Biochemist: A phenylalanine on a short strand marks the site on our target, a TetR/AcrR family transcriptional regulator from Bullifex.

The target sequence is MTKIDILNASISIISLEGFEKLTLSTLADKLGVKKASIYYYFSSKDEIILSLYENAKKILSRFTFNINFSLSSAEVLTAVYTHWEKIYNDKEFSLYLSLIEQRYMIDDEAFEIKNSLDLMIEAQSDAVIENLIERKKLFFPNKKLLSFLFSASAKESLKREESESFIEDFISSFSH

The starting minibinder is MKKLKVIKLETFEEFLKLAEEFAKKFPDVGFNLPTEEDAKNGITFFRPFDDDGVLVLLIEVDK

Predicted starting complex, target first:
């Protein structure tokens, strides 16, 4: 049993059963070990949770992206939305998103990760929309408004499991 | 806390040097480097960590 095994079991319990369900007892039962074995690696639940936040940051940092504006507006908008979908639906990271969503009003670390993810989407939307308008591939008088509409509605769509039509509807409404 | 950094570079050689610097600081972070043409025709985003929090980088390369 390793430190990584403990962290993986912890995030699984939190994601599937809720934050309050994670105790040293439930964790020990899930891993088939004694509580003393967990205490060898972590002195408290709080220490486990802080390590989970560090893992969330590391996982989030793996999502890199390049946008090529020689593509059509439909292709560019689809590519950036697909990139956001990959983050939200990532098998590993989605478990951490569950922890973050449960705790962002309580834990500063969760709030900072949530805010960083929102900032990423907003910044990428701003860059995409501004460049497409500058290149005459989108036509909209107020680029800041369009970027806000895109990023805000995208964030809401990403929270829903029925987001398939969002990007197609956005493209058909605003692209050309 | 807002952690956005925008970097404009004149050449792809400068981009590769910057990417190498980040790879040394964050060896656990894997990312795919764009081709020179893709970097010059677009924007590269990546999110290295620093001591104070999560950093979001926008990197543009001039033609």
């Amino acid at each position: 049993m390793t430190k990584i095994d403990i962290l993986n079991a912890s995030i699984s319990i939190i994601s599937l059963e809720g934050f309050e369900k994670l105790t040293l007892s439930t964790l020990a039962d899930k891993l088939g070990v004694k509580k003393a074995s967990i205490y060898y690696y972590f002195s408290s639940k709080d220490e486990i949770i802080l390590s989970l936040y560090e893992n969330a940051k590391k996982i989030l940092s793996r999502f890199t992206f390049n946008i090529n504006f020689s593509l059509s507006s439909a292709e560019v908008l689809t590519a950036v939305y697909t990139h956001w979908e990959k983050i939200y639906n990532d098998k590993e990271f989605s478990l951490y998103l569950s922890l973050i969503e449960q705790r962002y009003m309580i834990d500063d670390e969760a709030f900072e990760i949530k805010n960083s993810l929102d900032l990423m989407i907003e910044a990428q939307s701003d860059a995409v929309i501004e460049n497409l308008i500058e290149r005459k591939k989108l036509f909209f008088p107020n680029k800041k408004l369009l970027s806000f509409l895109f990023s805000a509605s995208a964030k809401e769509s990403l929270k829903r499991e029925e987001s398939e039509s969002f990007i197609e509807d956005f493209i058909s409404s605003f692209s050309h | 806390m807002k952690k956005l950094k925008v970097i404009k570079l004149e050449t792809f050689e400068e981009f590769l040097k910057l990417a190498e610097e980040f790879a040394k600081k964050f060896p656990d972070v894997g990312f795919n480097l764009p081709t020179e043409e893709d970097a010059k025709n677009g924007i590269t985003f990546f999110r290295p960590f620093d001591d104070d929090g999560v950093l979001v980088l926008l990197i543009e390369v001039d033609k």

How do they meet?

Structural biologist: The binder's second strand pairs with the backbone of that residue, target Phe65, and of nearby Ile67. Every structure and effect on binding here comes from computation, not experiment.

Biochemist: The first round changes the binder by Phe26Arg/Phe31Tyr. What happens?

Structural biologist: Both sit in loops, where Phe26 has no lasting contact and Phe31 grazes target Thr64. The variant ranks higher and becomes the current lead. Tyr31 rests on target Ser61, and binder Val29 gains a backbone hydrogen bond to target Arg62. That may outweigh placing Arg26 near the like charge of target Lys58.

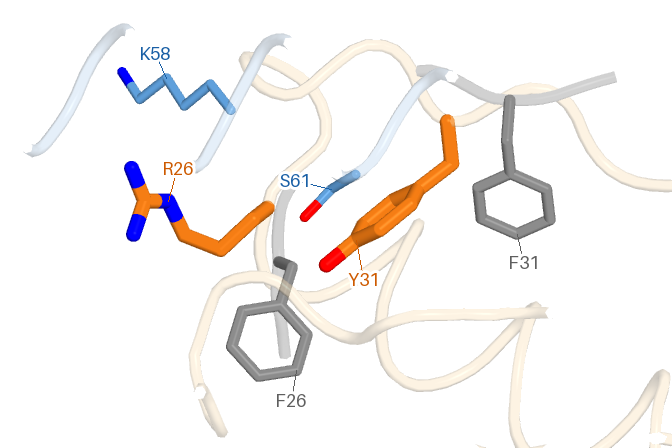
Phe26Arg/Phe31Tyr near target Lys58 and Ser61, with the old binder overlaid on the new pose, old side chains gray, new ones orange and target residues blue. Throughout, dashed lines are the polar contacts of just the one model drawn; the discussion ignores those that don't recur across predictions.

Biochemist: What about Leu4Phe/Phe45His?

Structural biologist: Loop residue Leu4 touches target Leu119. Phe45, on the second strand, pairs with target Phe65 and lies against it, Ala123 and Gln124. This design ranks far lower, with no reliable placement on the target. Polar histidine may suit that largely nonpolar patch poorly, though the bulkier Phe4 could also contribute.

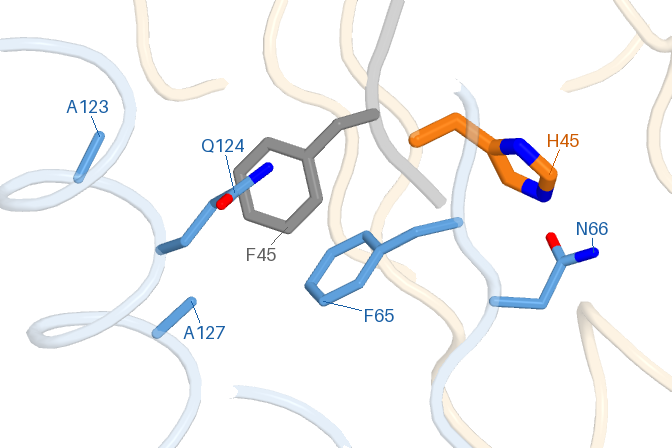
Phe45His beside target Phe65, Ala123, Gln124 and Ala127.

Biochemist: And Phe45Leu/Phe49Lys?

Structural biologist: Phe45 occupies that same patch, while Phe49, further along the strand, lies against target Glu54, Lys57 and Lys58. By the model, binding is much less likely, and no convincing complex emerges. Leucine offers less surface, and Lys49 may be repelled by the target lysines.

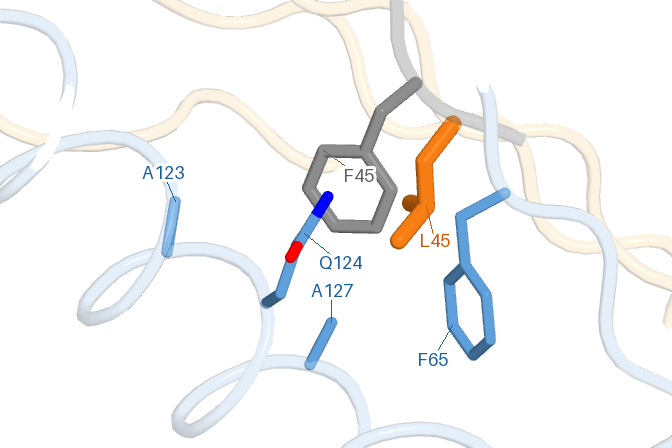
Phe45Leu beside target Phe65, Ala123, Gln124 and Ala127.

Biochemist: How does Asp28Ala/Gly30Val fare?

Structural biologist: In this loop, Asp28 forms a salt bridge with target Lys58, and Gly30 brushes target Arg62. The pair is predicted to impair binding severely, leaving the binder's placement uncertain. Alanine cannot keep the bridge, and valine may restrict a backbone shape that glycine allows.

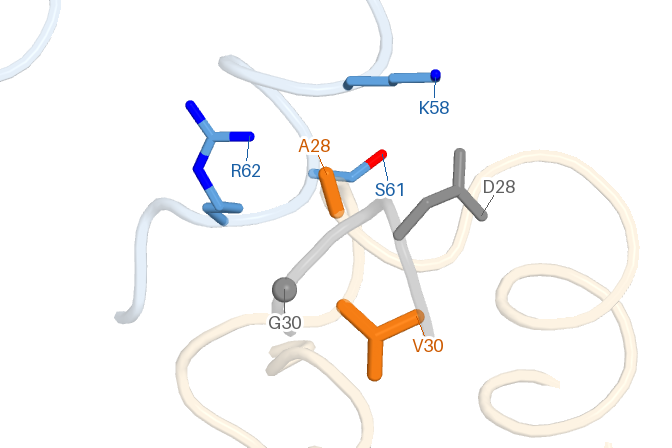
Asp28Ala/Gly30Val overlaid on the earlier pose, near target Lys58, Ser61 and Arg62.

Biochemist: What does Phe49Asn/Leu55Gln do?

Structural biologist: Phe49 covers target Glu54, Lys57 and Lys58, and Leu55, on the third strand, meets target Met120. The modelled interface deteriorates. Asn49 reaches only Lys57, Gln55 has no stable partner, and binder Asp52 loses its salt bridge to target Lys57. The amides probably sacrifice nonpolar packing.

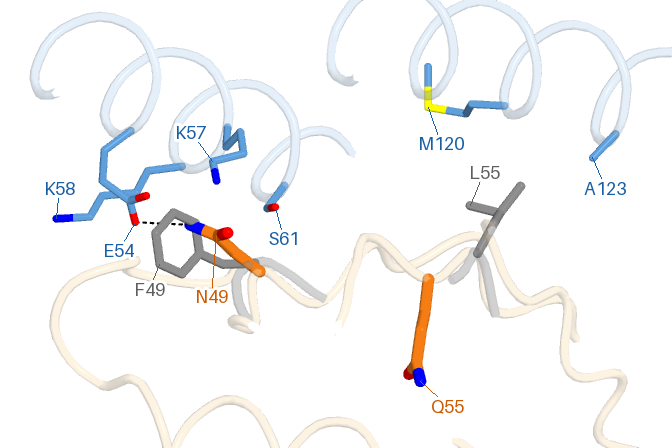
Phe49Asn/Leu55Gln with target Glu54, Lys57, Lys58 and Met120.

Biochemist: And Ile43Thr/Phe45Ala?

Structural biologist: Ile43 pairs with target Ile67 and nestles against Phe69, Ala127 and Val128, while Phe45 pairs with target Phe65. The variant is expected to be a weaker binder. It shifts position, Thr43 hydrogen-bonds to target Asn66, and Ala45 loses steady contact. Large side chains here may help hold the strands together.

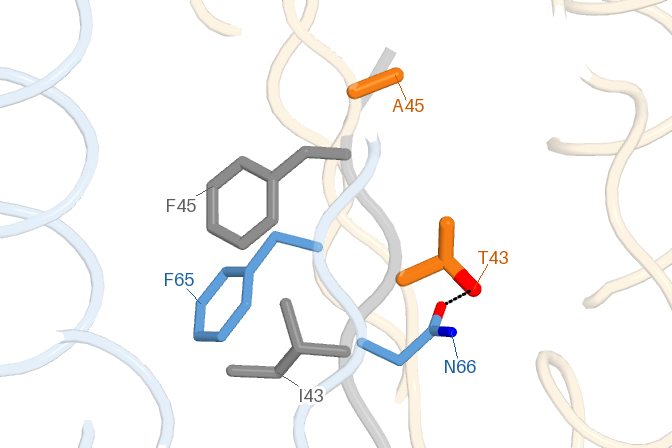
Ile43Thr/Phe45Ala near target Phe65 and Asn66, with the old binder overlaid on the new pose.

Biochemist: What comes of Asn32Pro/Pro48Ala?

Structural biologist: Loop residue Asn32 hydrogen-bonds to the backbone of target Arg62, and Pro48, on the second strand, skims target Ser61. The modelled interface improves greatly, making this the current lead. Pro32 lies against target Arg62 and Thr64, Ala48 still skims Ser61, and binder Phe45 now reaches target Ala127 and Val128, although some hydrogen bonds disappear. Proline may steady the loop, or removing one may relax the strand.

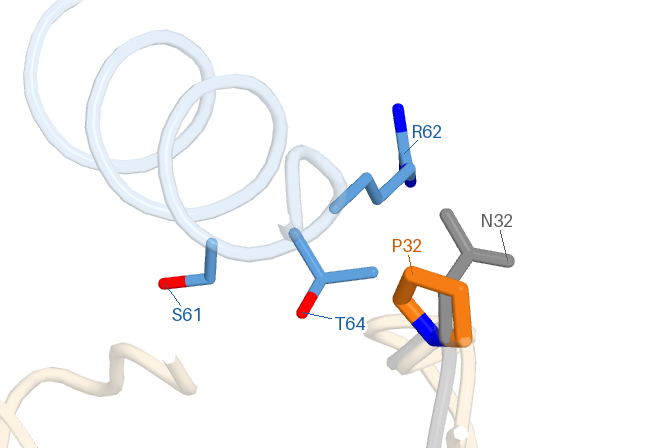
Asn32Pro beside target Ser61, Arg62 and Thr64.

Biochemist: How about Arg47Pro/Glu60Tyr?

Structural biologist: Arg47, on the second strand, touches target Leu60, Phe63 and Met120, and hydrogen-bonds to His83 and the Phe63 backbone. Binder Glu60, on the third strand, has no regular contact. This ranks higher and is now the current lead. Pro47 fits against target Ser61, Phe63, Thr64 and Met120, and binder Leu57 also gains Met120. Compact packing may repay the lost hydrogen bonds, though Tyr60, still without a partner, could help indirectly.

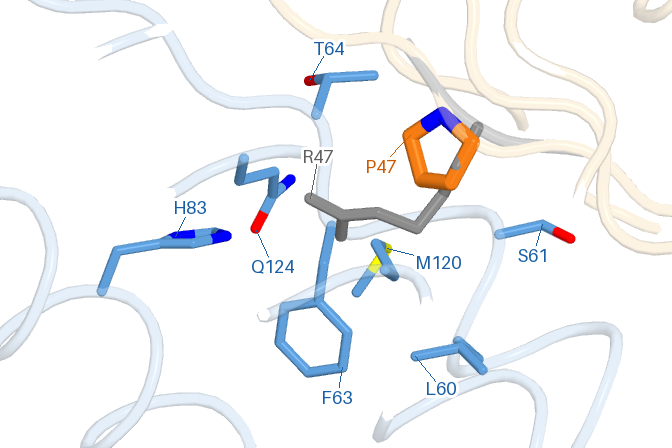
Arg47Pro among target Leu60, Ser61, Phe63, Thr64, His83 and Met120.

Biochemist: What follows from Asn41Met/Phe45Leu?

Structural biologist: Loop residue Asn41 hydrogen-bonds to target Asn68 and Arg135, and Phe45 contacts target Phe65, Gln124, Ala127 and Val128. The design ranks lower. Both positions keep their backbone pairing, but Met41 loses those polar bonds and Leu45 falls short of Ala127 and Val128, so either loss may matter. Leucine permits a defined complex here, hinting that Lys49 contributed earlier, although the backgrounds differ.

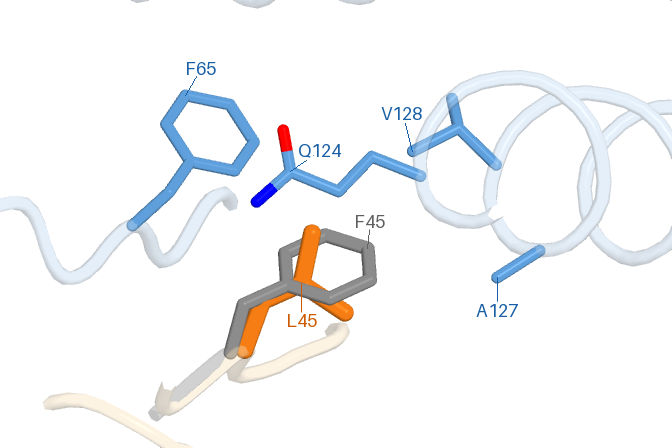
Phe45Leu with target Phe65, Gln124, Ala127 and Val128.

Biochemist: And Val6Ala/Lys40Arg?

Structural biologist: Val6, on the first strand, just reaches target Ala123, and loop residue Lys40 makes a backbone hydrogen bond to target Asn68. Predicted binding is essentially unchanged, so the current lead stays. Ala6 gives up a marginal contact, and Arg40 keeps the bond, which presumably needs no particular side chain.

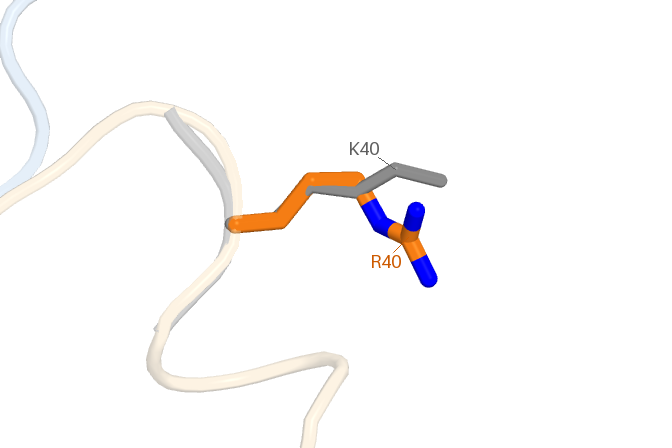
Lys40Arg, with no target residue near enough to draw.

Biochemist: What happens with Leu55Arg/Asp62Pro?

Structural biologist: Leu55 lies on target Ser116 and Met120, while Asp62, in the binder's tail, has a backbone hydrogen bond to target Arg135. The changes are predicted to impair binding. Pro62 keeps its bond, and Arg55 hydrogen-bonds to target Ser61 and the Lys57 backbone but leaves Met120. Binder Lys40 and Asn41 also lose bonds to target Asn68. The new polar contacts apparently do not compensate.

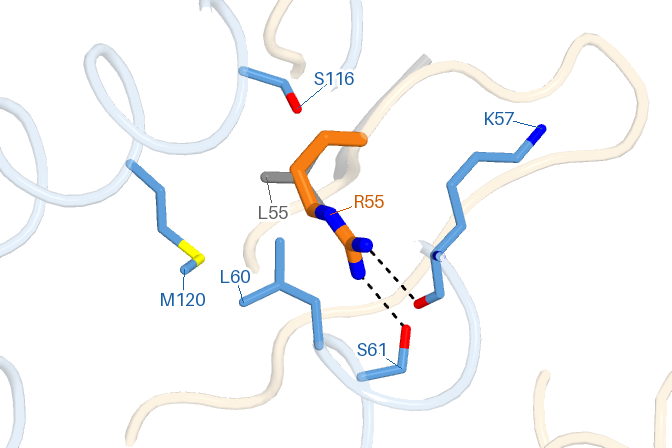
Leu55Arg among target Lys57, Leu60, Ser61, Ser116 and Met120.

Biochemist: How does Lys8Tyr/Lys40Gln compare?

Structural biologist: Lys8, on the first strand, grazes target Glu130, and Lys40 has its backbone bond to target Asn68. The variant ranks about level and is not carried forward. Tyr8 only brushes target Ala127, while Gln40 preserves the bond, again suggesting a tolerant position.

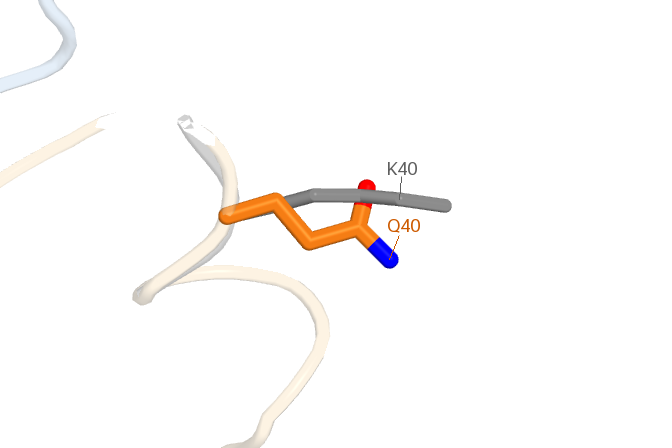
Lys40Gln, with no target residue within drawing range.

Biochemist: And Lys3Arg/Leu4Glu?

Structural biologist: In the opening loop, Leu4 leans on target Leu119, which Lys3 scarcely reaches. A much weaker binder is expected. Arg3 gains a salt bridge to target Glu112, but Glu4 has no lasting contact, and binder Lys40 and Asn41 lose their bonds to target Asn68. Replacing a hydrophobic contact with a charge is a plausible cause.

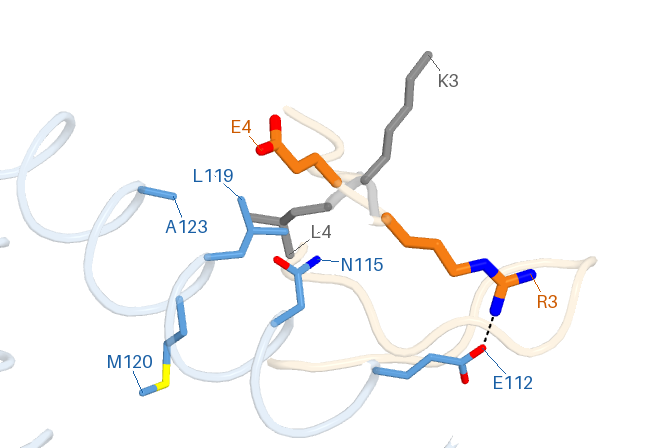
Lys3Arg/Leu4Glu near target Glu112, Asn115 and Leu119.

Biochemist: What about Pro32Lys/Thr35Lys?

Structural biologist: Pro32 rests on target Arg62 and Thr64, while Thr35, also in a loop, has no steady partner. The ranking hardly moves, and the current lead stands. Lys32 lies against Arg62 and makes a backbone hydrogen bond to Thr64, and Lys35 stays free. Proline therefore seems dispensable here, so the earlier gain may owe something to losing Asn32 or Pro48.

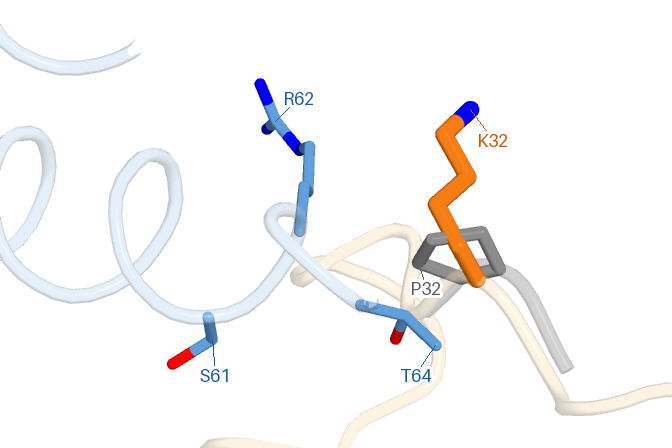
Pro32Lys beside target Ser61, Arg62 and Thr64.

Biochemist: What does Ile43Lys/Phe46Asn give?

Structural biologist: On the pairing strand, Ile43 contacts target Ile67, Phe69 and Ala127, and Phe46 touches target Thr64. The modelled interface deteriorates sharply. The new residues keep those partners, so local contacts do not explain it. A charge in nonpolar surroundings may be costly, and the neighboring binder loop loses hydrogen bonds to target Asn68 and Arg135.

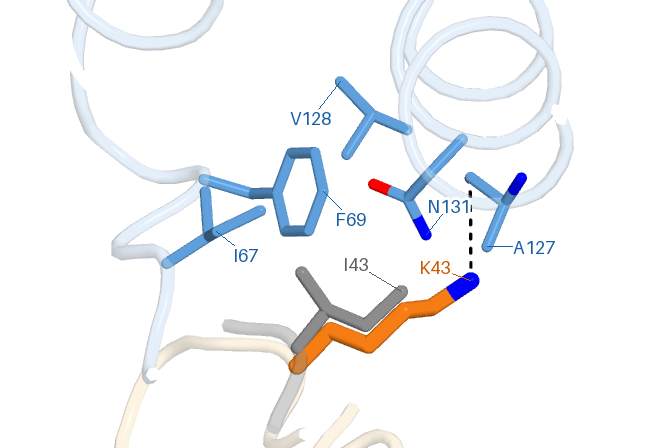
Ile43Lys among target Ile67, Phe69, Ala127, Val128 and Asn131.

Biochemist: And Ile7Glu/Val29Ile?

Structural biologist: Ile7, on the first strand, has no persistent contact. Loop residue Val29 touches target Lys58 and makes a backbone bond to Arg62. Binding is about as likely as before, by the model, and neither change is kept. Ile29 retains both contacts and Glu7 gains none, as might be expected of a conservative swap and a position off the interface.

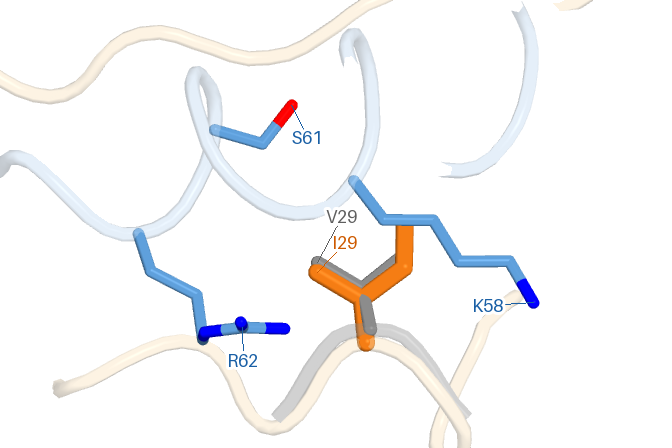
Val29Ile near target Lys58, Ser61 and Arg62.

Biochemist: Which design is best overall?

Structural biologist: The one carrying Phe26Arg/Phe31Tyr/Asn32Pro/Arg47Pro/Pro48Ala/Glu60Tyr, which ranks far higher than the start.

Its sequence is MKKLKVIKLETFEEFLKLAEEFAKKRPDVGYPLPTEEDAKNGITFFPAFDDDGVLVLLIYVDK

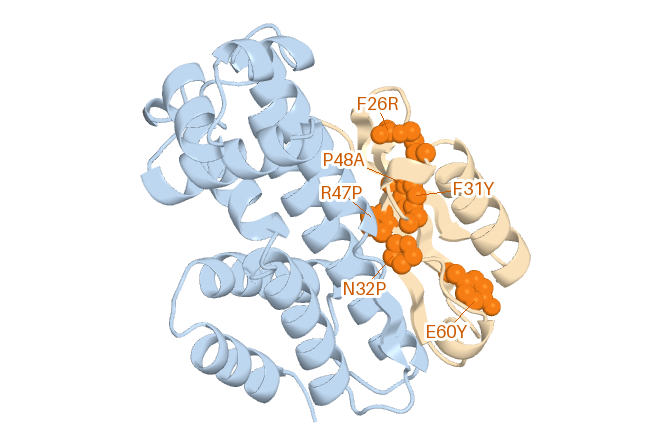
The whole final complex, with the target pale blue, the binder pale orange and side chains that differ from the start as orange spheres.

Biochemist: So what does this target want from a binder?

Structural biologist: The predictions favor backbone pairing along target Phe65, Ile67 and Phe69, supported by a hydrophobic residue at binder position 43 and phenylalanine at 45. Around that core, they favor binder Asn41 for hydrogen bonds, Asp28 opposite target Lys58, and nonpolar packing from binder Leu4, Pro47, Phe49 and Leu55. Binder positions 29, 32 and 40 tolerate some variation.

They disfavor smaller or polar replacements at 43 and 45, charged or polar ones at 4, 49 and 55, and possibly bulk at Gly30. Because the changes come in pairs, each single-residue preference remains an inference.